Design review of a minibinder against a Solanaceae replication protein A subunit

The starting design was an 80-residue helical minibinder that rested its second and fourth helices against the target, Replication protein A 14 kDa subunit B-like from Solanaceae. All structures and outcomes here were computed rather than measured, with each effect judged by comparing predicted interfaces.

Target sequence, possibly one domain of the protein: MDTSNPAVFVNAELLRSYVGRKVRAVIQVMRSDGGTVIGRSTDEQQIAVKGNPPGPLTTFVEVIGIADSNQSIRAEIWSNFGDTLDTHSYNHVCLLANGDYKHLFI

Starting binder: MKKEEIKEAIRKVIENSKNPTEAAIKILSNPELAKEFIEKIGEIFGIEDEEEKLATAIKVILDLAQLPPEEIEKILEELQ

Predicted structure:
């Protein structure tokens, strides 16, 4: 199931194109409010992430889940990335994975 | 960098990363390692286009980072 339906790398801009699809995104956690985490995507726009993390979140977190609106993801998997991350490089991965060579990633 | 140094650097990044995405980011954030690995990928796969080499290199890292250590070593030996 897993490799036949890979999560698409997205930033907030790209998320709009994948409503209903499985996506992966990195966010900088801004706040957490009872089942919703508000984060800043690597393109500086906000994403709302719904779900309950398995434990405390670090500043940067990757979520894998279903894009359930233009601005939100219903998370299935949370991965803590720590307090620093090269967000520029991550955004570059998102752009490559959605460009001319996306068949390697989707 | 010598090929054994590149291989060791890639292995260490993968081992010290929490998931495939983190491994790819760490490699991309190291310009010398990224350059050397991308050029090696181009050589192995017969790719001259710079963007294609980069995309292929990232895909390779993502795939490697999902394998057990024994399989990673086997594939790294084949990439030399």
């Amino acid at each position: 199931m897993d490799t036949s339906n890979p999560a698409v790398f997205v930033n907030a801009e790209l998320l709009r194109s994948y409503v209903g699809r499985k996506v992966r995104a990195v966010i900088q956690v801004m706040r957490s409010d009872g089942g919703t985490v508000i984060g800043r995507s690597t393109d500086e726009q906000q994403i709302a992430v719904k779900g309950n993390p398995p434990g405390p979140l670090t500043t940067f977190v990757e979520v894998i889940g279903i894009a359930d609106s233009n601005q939100s993801i219903r998370a299935e998997i949370w991965s803590n990335f720590g307090d620093t991350l090269d967000t520029h490089s991550y955004n570059h991965v998102c752009l490559l994975a959605n460009g001319d060579y996306k068949h390697l990633f989707i | 960098m010598k090929k054994e140094e590149i291989k060791e650097a890639i292995r260490k990044v993968i081992e010290n990363s929490k998931n495939p995405t983190e491994a790819a980011i760490k490699i991309l954030s190291n310009p010398e390692l990224a350059k050397e690995f991308i050029e090696k990928i181009g050589e192995i796969f017969g790719i001259e286009d710079e963007e294609e080499k980069l995309a292929t290199a990232i895909k390779v890292i993502l795939d490697l980072a999902q394998l057990p250590p024994e399989e990673i070593e086997k594939i790294l030996e084949e990439l030399q």

On binder helix 2, T21 sat among the target's F9, R24, E62, F81 and Y90, while I25 and S29 lay along the target's stretch from D86 to Y90. Helix 4 covered a largely hydrophobic target surface made of F9, L96, Y101, L104 and F105. From the binder's loops, N19 reached target F81 and D49 reached target Y101. Each trial was compared with the baseline, the best design up to that point.

Trial 1, T21→A, was strongly disfavored by the calculation. The threonine had hydrogen-bonded to target R24 and E62 while packing against F9, E62, F81 and Y90. With alanine, the binder could not be placed reliably. Threonine offers both a hydroxyl and a methyl group, which probably suited this mixed charged and aromatic site.

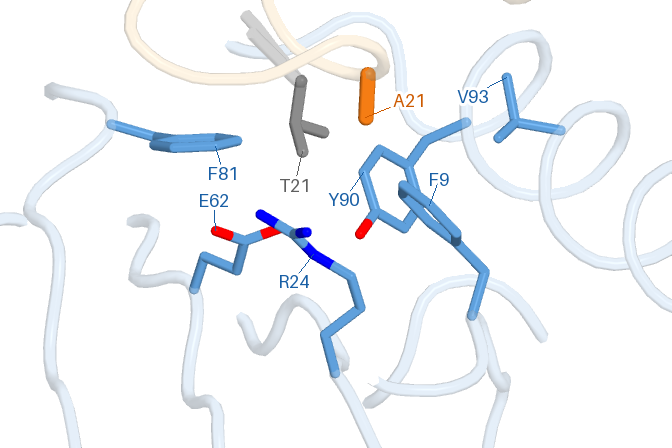
T21→A among target F9, R24, E62, F81 and Y90, with the old side chain gray, the new one orange and target residues blue. The close-ups each come from a single predicted structure, whose polar contacts are dashed; the text goes by what most predictions agree on, which may be fewer bonds.

In trial 2, E22→L improved predicted binding. The glutamate on helix 2 had only grazed target F81, whereas leucine packed against it. A nonpolar side chain was plausibly a better neighbor for the phenyl ring than a carboxylate, which prefers to stay hydrated. The mutation entered the baseline.

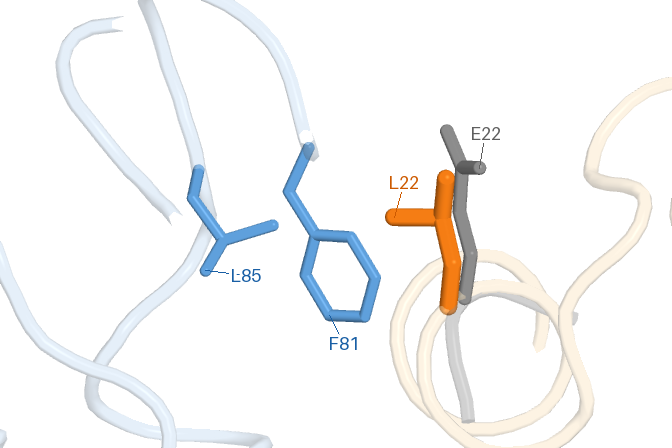
E22→L beside target F81 and L85.

Trial 3, L28→A, was expected to hurt. Both side chains at this helix 2 position made only glancing contact with target S89 and V93, so the local contacts explained little. Elsewhere, binder K59 lost its hydrogen bond to the backbone of target L104, suggesting that the leucine helped hold the binder's helices in position.

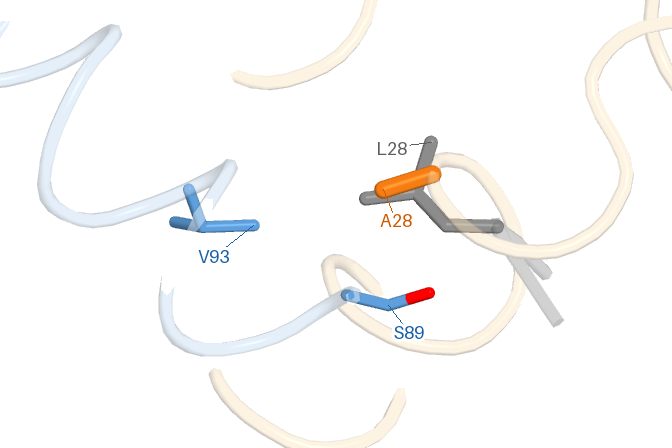
L28→A near target S89 and V93.

With A55→W in trial 4, predicted binding was sharply reduced. The alanine on helix 4 had fitted against target Y101 and F105, and the variant gave no dependable binding arrangement. The helix probably approached these rings too closely to leave room for an indole.

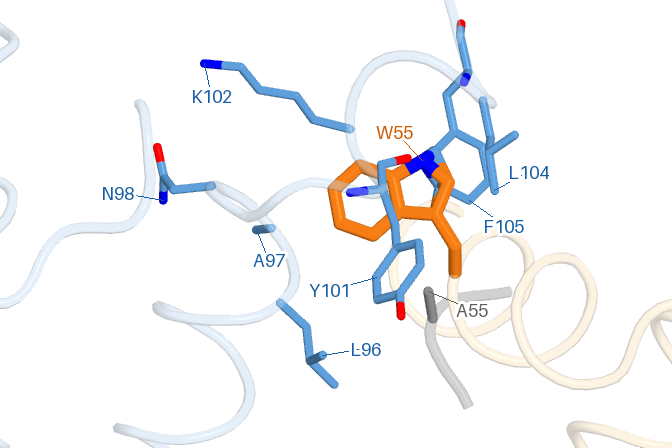
A55→W with surrounding target residues, including L96, Y101, L104 and F105.

The variant in trial 5, L22→V, was predicted to bind more weakly. Valine still packed against target F81, and binder I25 gained a contact with target S89, so no lost partner accounted for the result. The shorter, beta-branched valine may have covered the ring less well or been less suited to the helix.

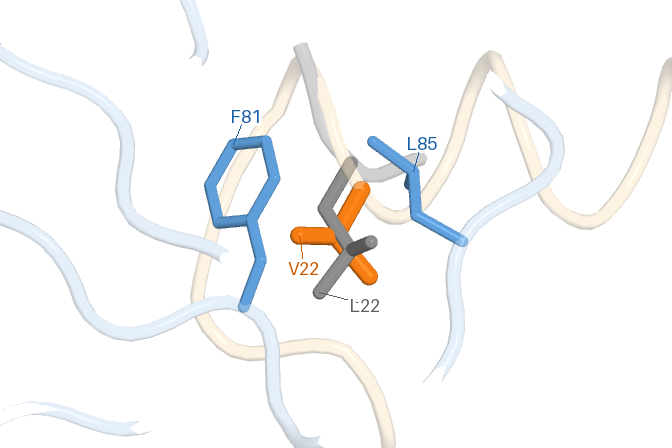
L22→V next to target F81 and L85.

Trial 6 introduced I25→P, which was expected to hurt badly. In the baseline, the isoleucine lay against target L85 and Y90; with proline, the binder's position became uncertain. Proline lacks a backbone amide hydrogen and likely distorted helix 2, in addition to removing a substantial hydrophobic side chain.

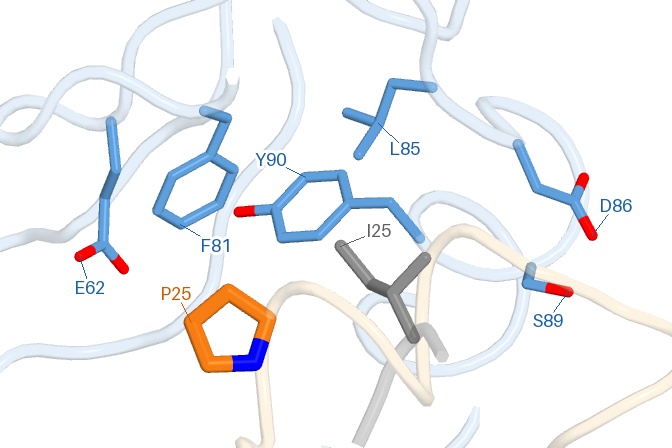
I25→P laid onto the earlier design's pose, near target F81, L85, S89 and Y90.

E52→I, in trial 7, was disfavored by the calculation. Either residue at this helix 4 position packed against target Y101, but the variant lost the hydrogen bond from binder D49 to that tyrosine. Isoleucine may have shifted the ring or the neighboring binder loop enough to break the bond.

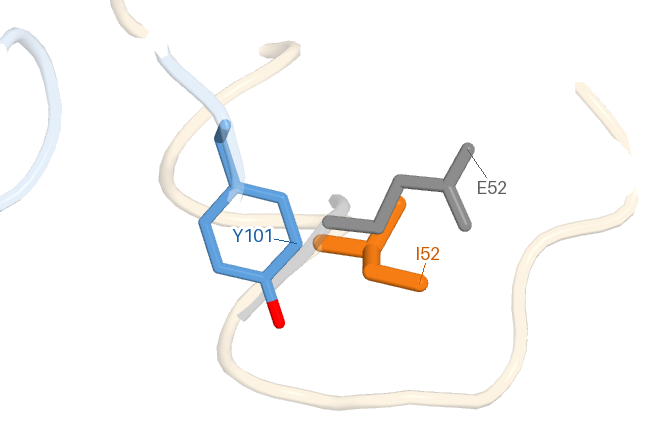
E52→I beside target Y101.

In trial 8, D49→I greatly reduced predicted binding. The loop aspartate had hydrogen-bonded to target Y101, which an isoleucine side chain cannot do, and no well-defined complex emerged. That bond may have been important, although an aspartate just ahead of a helix can also stabilize its first turn, and the trial did not separate the two roles.

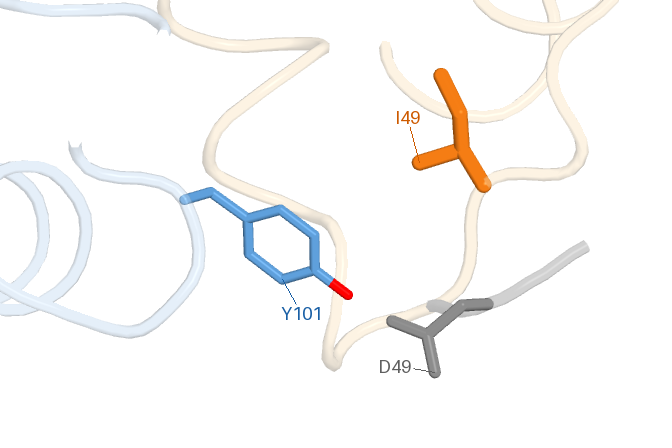
D49→I superimposed on the earlier design's pose, with target Y101.

Trial 9 made E51→R, and the design was predicted to bind more weakly. The glutamate, early in helix 4, had rested against target L96 and Y101, while arginine only brushed them. Looser packing was a likely cause, though the charge reversal could also have contributed.

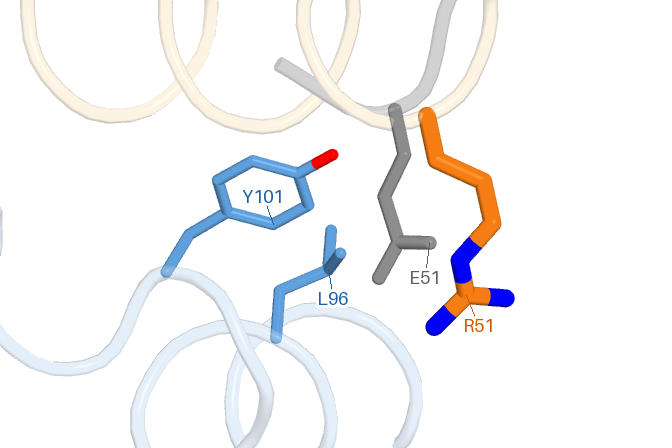
E51→R near target L96 and Y101.

L62→F was expected to hurt in trial 10. The leucine on helix 4 had bridged target F9 and F105. Phenylalanine kept F9 but met target R24 in place of F105, and binder A55 also lost contact with F105. The larger, rigid ring seemed to ease the helix away from that part of the target.

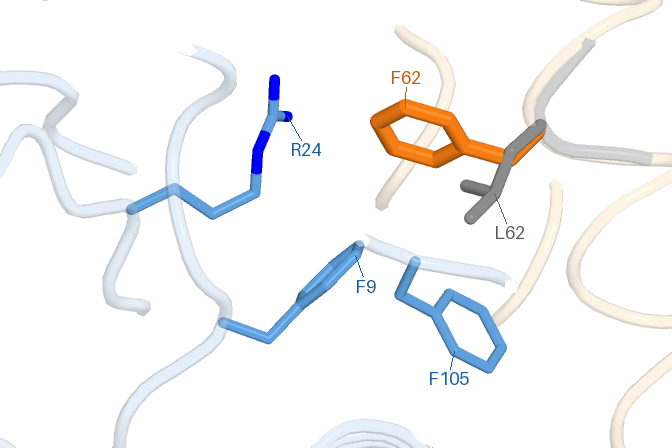
L62→F among target F9, R24 and F105.

Trial 11, L22→A, reduced predicted binding. Alanine scarcely reached target F81, where leucine had packed. Because alanine is very compatible with helices, this pointed to side-chain reach as a factor. Taken with glutamate and valine, it suggested that the position benefited from both length and nonpolar character.

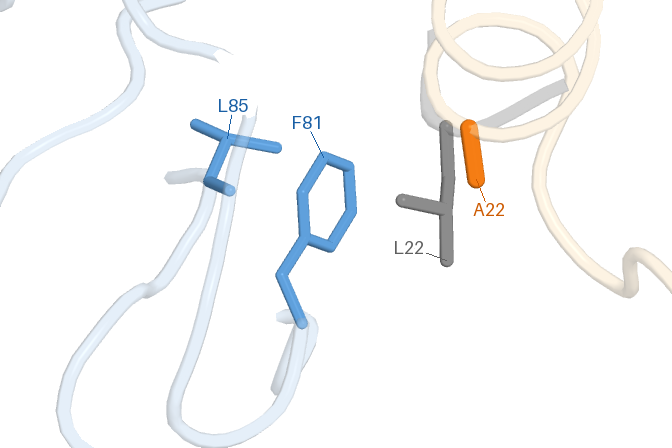
L22→A alongside target F81 and L85.

In trial 12, K59→W was disfavored by the calculation. The lysine on helix 4 had both packed against target L104 and hydrogen-bonded to its backbone. Tryptophan retained only the packing, and binder A55 drew away from target F105. A flexible chain ending in a hydrogen-bond donor appeared to fit here better than a bulky ring.

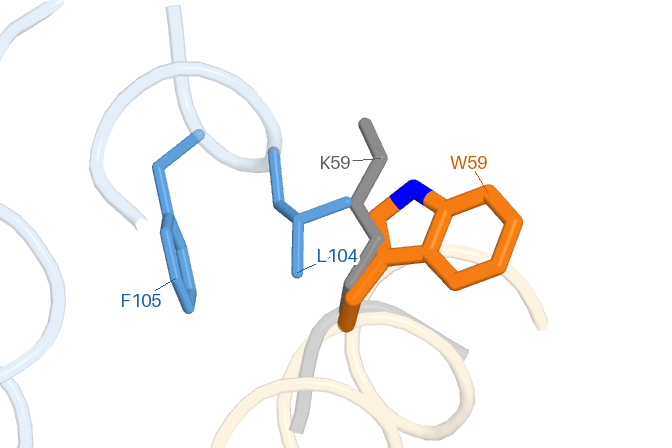
K59→W beside target L104 and F105.

S29→Y, in trial 13, gave a design predicted to bind more weakly. The serine on helix 2 had touched target D86 and hydrogen-bonded to it. Tyrosine stayed in contact but bonded to the D86 backbone instead. Its hydroxyl lies much farther from the helix, so it probably could not reproduce the close geometry of serine.

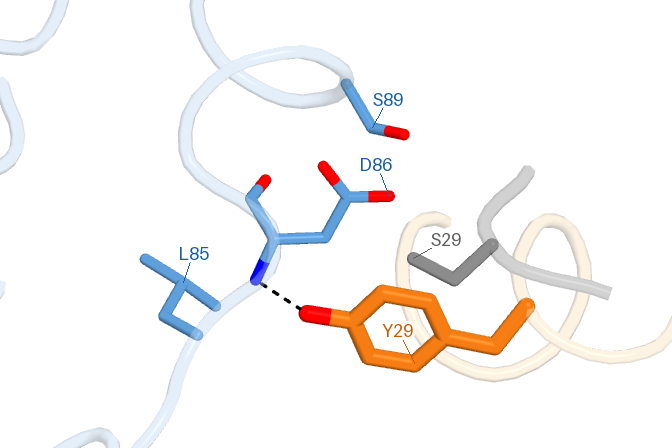
S29→Y near target L85, D86 and S89.

Trial 14, I38→T, was favored by the calculation. Neither residue at this helix 3 position made lasting contact with the target. Elsewhere, binder S29 gained a hydrogen bond to target S89, and binder E51 ceased to pack against target L96. The benefit was presumably indirect, perhaps from a small change in how the binder's helices settled together. T38 joined L22 in the baseline.

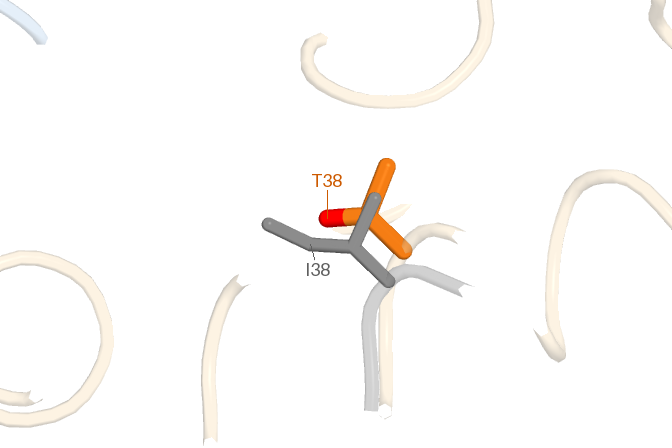
I38→T, with no target residue close enough to be drawn.

With N16→E in trial 15, predicted binding was essentially unchanged. This helix 1 position had no consistent target partner before or after, so the added charge apparently had little to act on. The mutation was not carried forward.

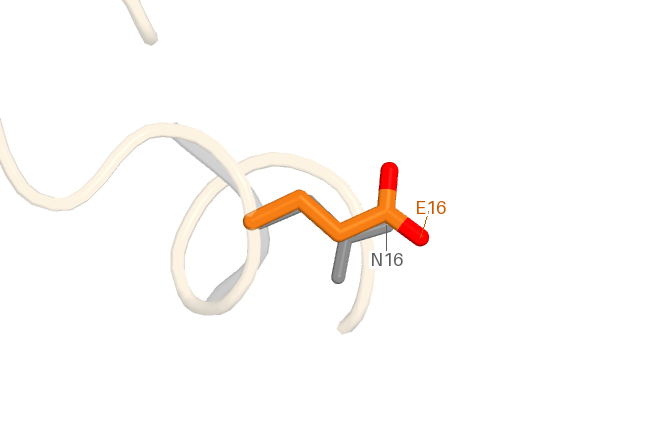
N16→E, with no target residue near enough to appear.

Trial 16, L54→V, was predicted to bind far more weakly. The leucine on helix 4 had packed against target L96, whereas valine only skimmed L96 and H92. Binder L28 also lost the packing it had in this baseline against target S89. A new hydrogen bond from binder N19 to target S79 did not compensate, nor did relief of a close approach between the negative charges of binder E51 and target D100. Leucine's extra reach probably helped seat the wider interface.

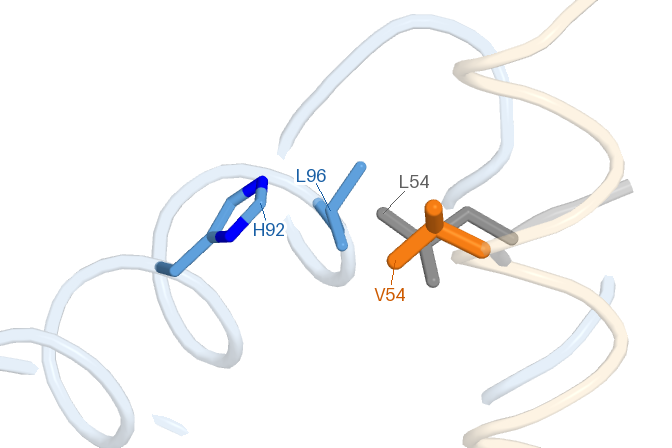
L54→V near target H92 and L96.

The best design overall carried E22→L + I38→T. It was predicted to bind much more tightly than the starting design, and its interface was modelled with confidence.

Final binder: MKKEEIKEAIRKVIENSKNPTLAAIKILSNPELAKEFTEKIGEIFGIEDEEEKLATAIKVILDLAQLPPEEIEKILEELQ

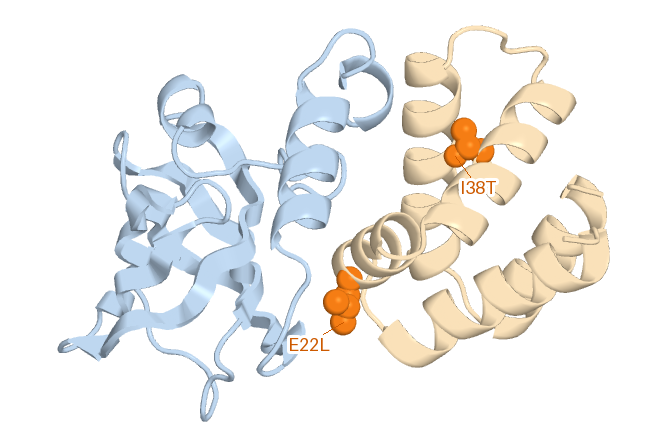
The whole final complex, with the target pale blue, the binder pale orange and the side chains from E22→L + I38→T as orange spheres.

Along binder helix 2, the predictions favored small hydroxyl-bearing residues at polar sites, with aliphatic side chains between them. T21 bonded to target R24 and E62, and S29 to target D86 and S89. Leucine at binder position 22 was preferred over glutamate, valine and alanine beside target F81. Binder I25 covered target F81, L85 and Y90, and L28 was preferred over alanine near target S89. Away from the interface, threonine was favored over isoleucine at binder position 38.

Around helix 4, the predictions favored keeping binder D49 as a hydrogen-bond partner for target Y101, with the binder's E51 and E52 against that ring. They also favored the reach of L54 toward target L96, a small A55 against target Y101 and F105, a flexible K59 bonding to the target's L104 backbone, and an aliphatic L62 across target F9 and F105. Binder N19 and I58 also made contacts but were never varied. The changes to avoid in the binder, by these predictions, were bulky aromatics at 29, 55, 59 and 62, shortened leucines at 22, 28 and 54, proline at 25, arginine at 51, and nonpolar replacements at 21, 49 and 52.